A methionine on one of the target's helices, flanked by leucines and asparagines, is the landmark of this site. The target is a Crp/Fnr family transcriptional regulator from Bacillota, or possibly one domain of it, and the binder is a 79-residue minibinder. No binding measurements enter here: every structure and outcome is predicted.

Target: MKKGFIMEDVIKEIKNNPLFFNMSEDEIKFVLKCSNSTVKDLRDNYALFEKDQKVKKLGIVIDGILNLESRKYNGNRVIVTTLEKNDLFGEALIYASEGSSPYDLVSSGNSKVLLIPYKIFSNMCFNNCSFHAQLIKNMLTILSDKIVMLNNKMNILNAETLKGRIAVYLLSLQKKSNSMIFNMPMNRQELAEFLNVKRPSLSRELSNMQKDNIIEVYRSSVKILDMDKLCELAD

Starting binder: GMTRKEAKEIFKEVGKLAKEVKEEIKKDIPEKLEEIIEKLEKVIDFIEQNSTEKLWKQMVQLLKSTVFLLKELIKLLRQ

Predicted structure:
Amino acid sequence: MKKGFIMEDVIKEIKNNPLFFNMSEDEIKFVLKCSNSTVKDLRDNYALFEKDQKVKKLGIVIDGILNLESRKYNGNRVIVTTLEKNDLFGEALIYASEGSSPYDLVSSGNSKVLLIPYKIFSNMCFNNCSFHAQLIKNMLTILSDKIVMLNNKMNILNAETLKGRIAVYLLSLQKKSNSMIFNMPMNRQELAEFLNVKRPSLSRELSNMQKDNIIEVYRSSVKILDMDKLCELAD
Amino acid sequence: GMTRKEAKEIFKEVGKLAKEVKEEIKKDIPEKLEEIIEKLEKVIDFIEQNSTEKLWKQMVQLLKSTVFLLKELIKLLRQ
């Protein structure tokens, strides 16, 4: 069987994934072969991994869409997140193997995934392989970036009120722009989702802050009118 | 118990350590990852003791998955 031939087509599709940063196509091919990584074609609604299944694999979406689904107590399923082409997934698969995760991983439409046994990091193929050292560095970088992103989200959500969350957000933009007048990069729907509130609640609170002469808002433009009050709200 | 302000400061320290790991692969990386894990576990405990909100439960799940992955990577780095 010519796994190397099949893997060459796949490698071109995935070579820019952060997991393979600073690795040549030949290096990627080698580590995937040594780890016994596989490609799997999934049909619509196929459950690649189910809740409580033990799995020690990472995955990359080569083509198509997969959904992480959670079961509620009433038996209904909710999509937690959607995975698209070139997305790396592993936390949900590994978490499911520990038996505490509520997640199923289910294909939406026809899809193709690369499944990478976690042993790819273990240097099982040969001693002192520099390719495995690079893979470990890349995975640490991916996890570190995730931690930084979670920290940023935590700072905003740690504010006890919606006014507080808005204040923390606007102060971060003020600091980045070094100006009392700046543009928000998100529209109202995007910002509401980011702050974990409904859009009408966000709009009402922005209006209240304008009425209180804390800020002035016109479309995406914001002017801070009372910096002291904004900082007080962010506390 | 830990206060909300103390939890925020611990998570800020975790972010700084994660940036150090990202910028450099050094001989003390397993020890830095252990420090990150310890701080994350404290934040997880704080959130679990102080909130039942859906958003915070989702955050706890992501943090727990991250801790698990870090522990597995430490095992691999030390073999």

Each design alters the binder and is compared with the incumbent, the best so far. Its changes carry forward only if it takes over.

## Design 1

What do F11->L and K22->H, both in helix 1, do?

Prediction: The design scores far above the start and becomes the incumbent. L11 keeps target N151 and M154, trades L150 for N155, and adds a backbone hydrogen bond to N151. H22 replaces a salt bridge to target D145 with hydrogen bonds to S144 and D145. The pose shifts, and neither change can claim sole credit.

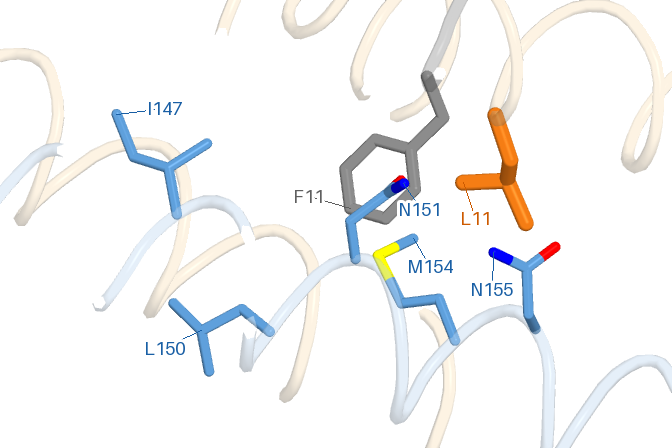
F11->L near target N151, M154 and N155, with the old side chain gray, the new orange and the target blue. These views use one predicted model apiece and draw its polar contacts as dashes; the text counts only contacts that most of the models share.

## Design 2

How do V14->L in helix 1 and L55->Q in helix 3 fare?

Prediction: They rank far worse. L14 moves from target N151 to I147. Q55 keeps target L157, loses V78, and reaches N196 and the E193 backbone. Its new hydrogen bond may not repay the lost hydrophobic packing.

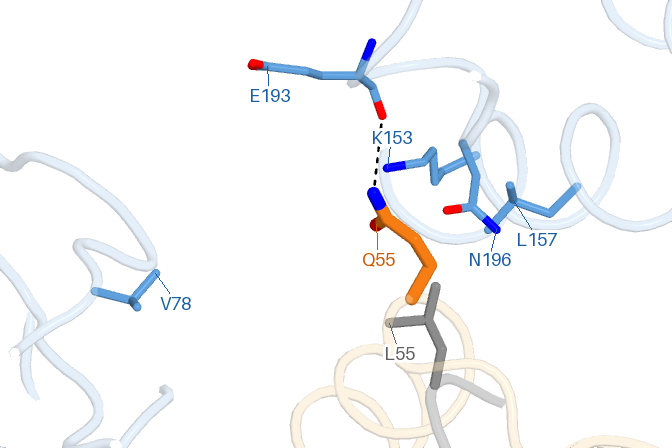
L55->Q near target V78, L157, E193 and N196.

## Design 3

What follows from H22->K with T66->S in helix 3?

Prediction: The modelled interface deteriorates sharply. K22 regains the salt bridge to target D145 but forfeits the S144 hydrogen bond. Without threonine's methyl group, S66 loses its hold on target L143 and I147.

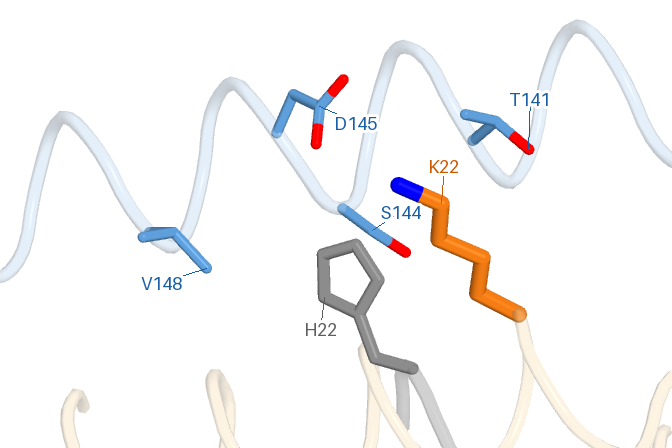
H22->K near target T141, S144 and D145.

## Design 4

Does helix 3 accept L70->P and L73->Q?

Prediction: The pair scores below the incumbent. P70 keeps target L140 and L143 and adds I147, but proline tends to disrupt helices. Q73 hydrogen-bonds to the target I136 backbone and loses F121, putting a polar group among greasy neighbours.

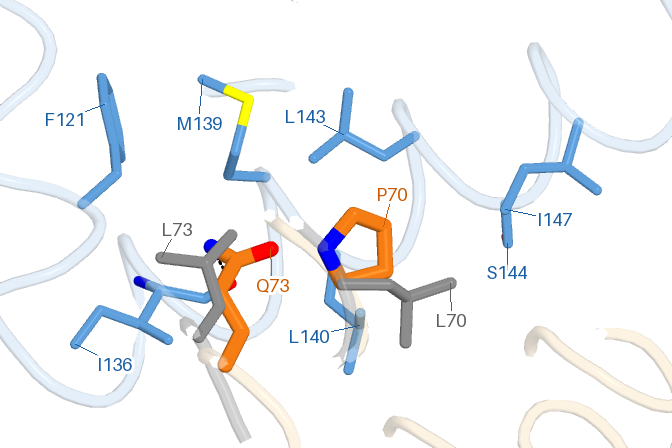
L70->P and L73->Q near target F121, I136, L140 and L143.

## Design 5

What about I25->R in helix 1 with L63->F in helix 3?

Prediction: The calculation strongly disfavors them. I25 packs against target L140, whereas charged R25 only grazes F21 and T141. The bulkier F63 keeps target L150 but exchanges I147 for M154.

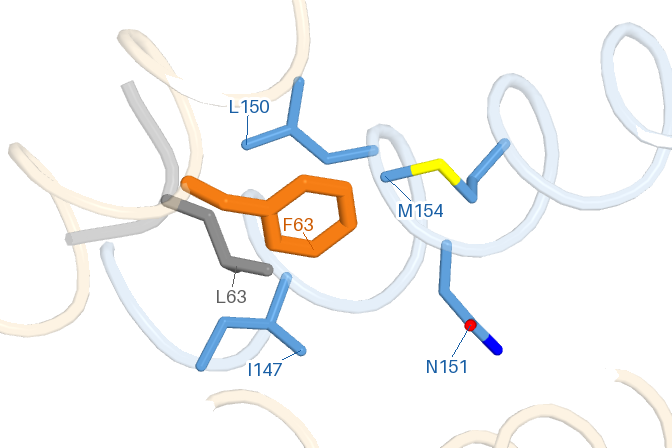
L63->F near target I147, L150 and M154.

## Design 6

And if I25->R accompanies F68->L in helix 3?

Prediction: Again the design ranks far worse. R25 finds no lasting contact, and L68 only brushes target Y95, where F68 packs. Both arginine designs give up packing from position 25 onto target L140, a plausible shared cause.

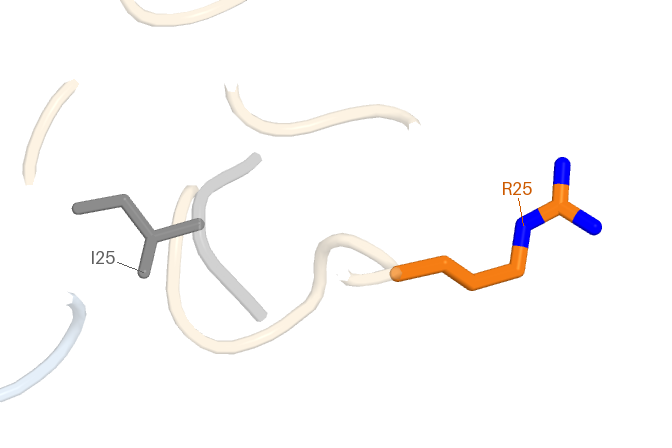
I25->R, with the old binder overlaid on the new pose and no target residue near enough to draw.

## Design 7

How do H22->N and Q61->I in helix 3 compare?

Prediction: The modelled interaction gets much weaker. N22 hydrogen-bonds to target T141 instead of S144 and D145. I61 gains packing on target E91 and Y103, but the pose shifts and binder L11 loses its bond to target N151.

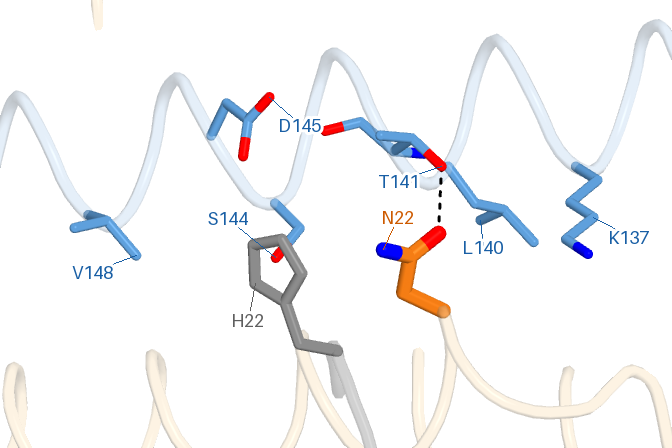
H22->N near target T141, S144 and D145.

## Design 8

What happens with L69->G and L76->I in helix 3?

Prediction: The modelled interface improves, making this the incumbent. G69 gives up packing on target E91, Y118 and L143, while I76 keeps S122 and trades F121 for I136. Binder W56 gains a hydrogen bond to the target M154 backbone. The helix may settle differently, though the contacts offer no clear explanation.

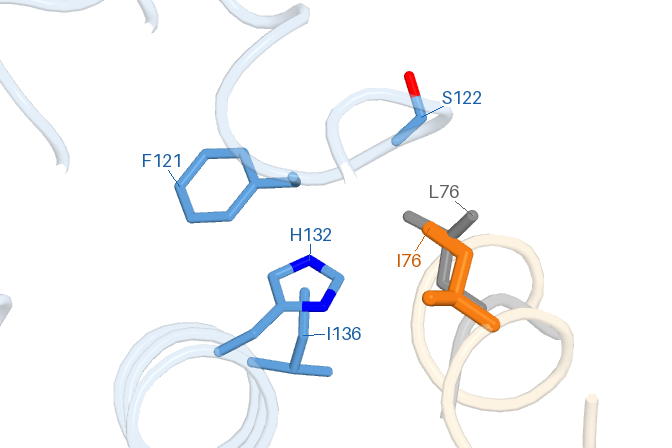
L76->I near target F121, S122 and I136.

## Design 9

Where do I47->M in helix 2 and G69->N rank?

Prediction: Far below the incumbent. M47 loses an already marginal contact with target M154. N69 hydrogen-bonds to target Y118 and packs against M139 and L143, hydrophobic company that may suit an amide poorly. The pose shifts, breaking the salt bridge from binder K8 to target D235.

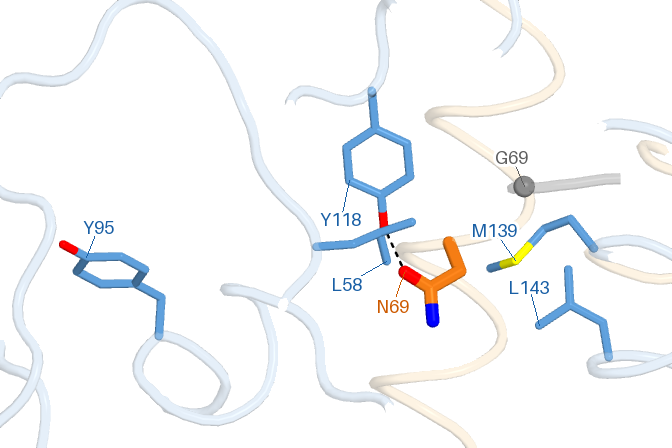
G69->N near target Y118, M139 and L143.

## Design 10

What comes of S65->D and F68->Y in helix 3?

Prediction: The pair is heavily disfavored by the calculation. D65 moves from target A96 to L93, placing a charge against a hydrophobic residue. Y68 leaves target Y95 and scarcely reaches K56.

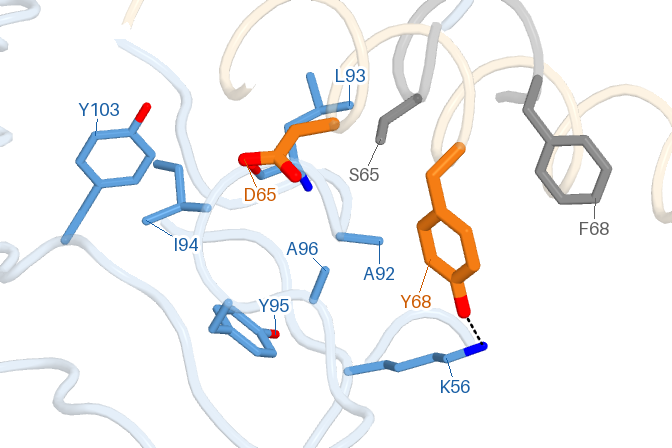
S65->D and F68->Y near target K56, L93, Y95 and A96.

## Design 11

How does the binder take G15->S in helix 1 and V60->P in helix 3?

Prediction: It scores far below the incumbent. Both positions are peripheral: S15 skims target N151 and N152, and P60 loses a faint contact with M154. These contacts explain little; proline may distort helix 3.

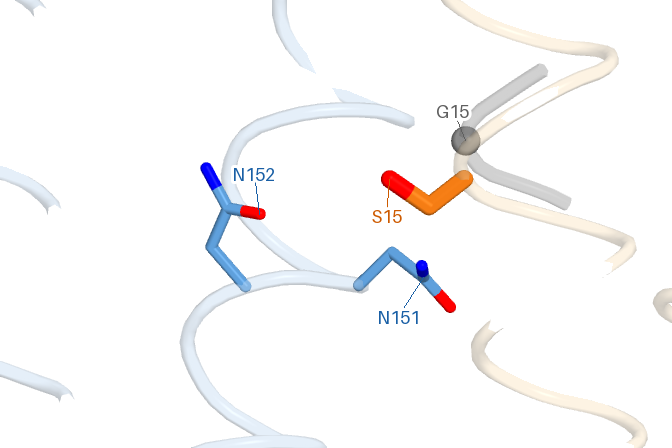
G15->S near target N151 and N152.

## Design 12

What does H22->K do alongside S65->E?

Prediction: The modelled interface deteriorates greatly. K22 again trades histidine's hydrogen bonds for a salt bridge to target D145. E65 leaves target A96 for G90, L93 and a salt bridge with K146. The pose shifts and binder K8 loses target D235, so the new charge pairs apparently come at a price.

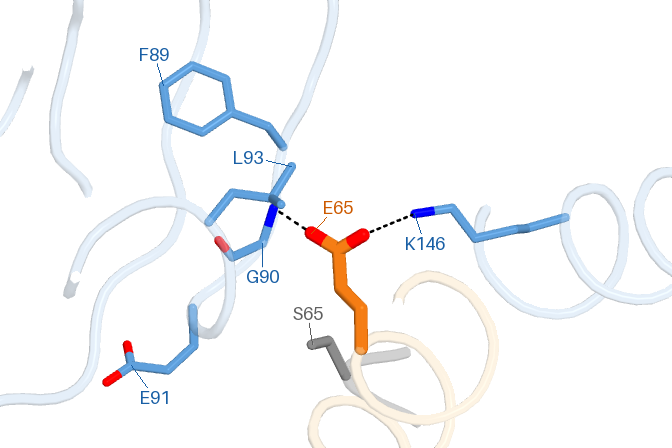
S65->E near target G90, L93 and K146, with the old binder overlaid on the new pose.

## Design 13

How do L70->Y and E72->Y in helix 3 perform?

Prediction: The modelled interaction becomes far weaker. Y70 keeps target L143 but swaps L140 for I147, and Y72 packs against Y118. The added bulk may drive the accompanying pose shift, which costs helix 1 several contacts.

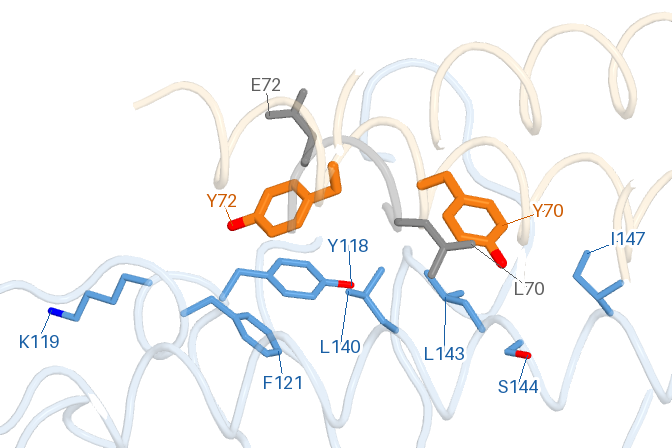
L70->Y and E72->Y near target Y118, L140, L143 and I147.

## Design 14

What results from L11->F with F68->Y?

Prediction: This design ranks much worse. F11 keeps target M154 and reaches N158 but loses N151 and N155. Y68 still packs against target Y95, so its own contacts reveal no penalty, although both designs containing it fall sharply.

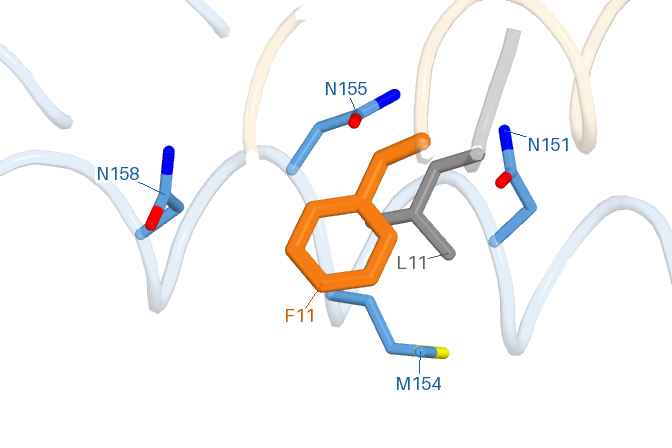
L11->F near target N151, M154, N155 and N158.

## Design 15

What is the effect of K8->D in helix 1 and L62->R in helix 3?

Prediction: The design scores about level, and the incumbent stays. D8 exchanges the salt bridge with target D235 for a hydrogen bond to N158. R62 retains target L150, adds I147 and bonds to the K146 backbone. In the shifted pose, these gains may offset the loss of binder H22's hydrogen bonds.

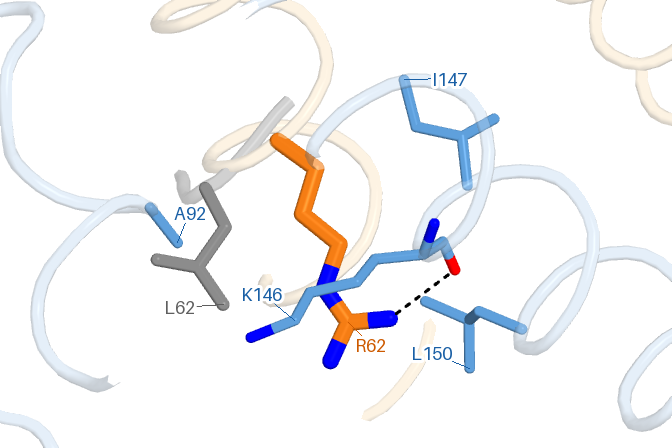
L62->R near target K146, I147 and L150, with the old binder overlaid on the new pose.

## Design 16

And L11->F together with G69->L?

Prediction: The ranking is essentially unchanged, so the incumbent remains. In a shifted pose, F11 keeps leucine's contacts and adds target N158, while L69 packs against target I94, F121, I136, M139 and L140. Neither leucine at 11 nor glycine at 69 therefore appears indispensable.

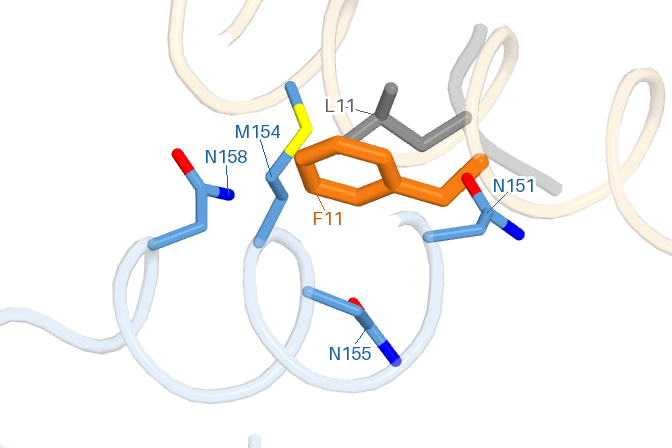
L11->F near target N151, M154, N155 and N158.

## What the target wants

Design 8 is the overall best, carrying F11->L, K22->H, L69->G and L76->I. It ranks far better than the start, with a confidently predicted interface.

Final binder: GMTRKEAKEILKEVGKLAKEVHEEIKKDIPEKLEEIIEKLEKVIDFIEQNSTEKLWKQMVQLLKSTVFGLKELIKILRQ

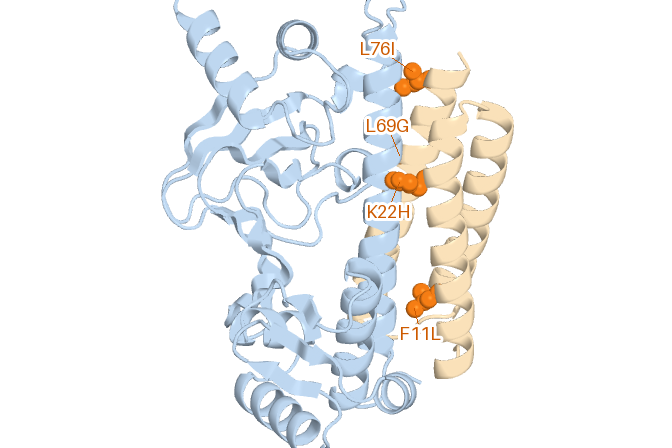
The final complex, with the target pale blue, the binder pale orange and the changed side chains as orange spheres.

The predictions favor hydrophobic coverage of the target stretch from I136 to L157. Binder I25, L70 and L73 gather around target L140, T66 and L63 cover I147, and L11, W56 and M59 surround M154. At the edges, they favor F68 against target Y95, I76 beside I136, and H22 bonding to S144 and D145, with binder R4 and K8 pairing with target E160 and D235.

Since changes come in pairs, individual blame remains an inference. Still, the predictions disfavor designs with helix 3 prolines, arginine at 25, acids at 65, tyrosine at 68 or 70, lysine or asparagine at 22, or amides at 55, 69 or 73. They lean toward preserved hydrophobic packing over an extra hydrogen bond or salt bridge.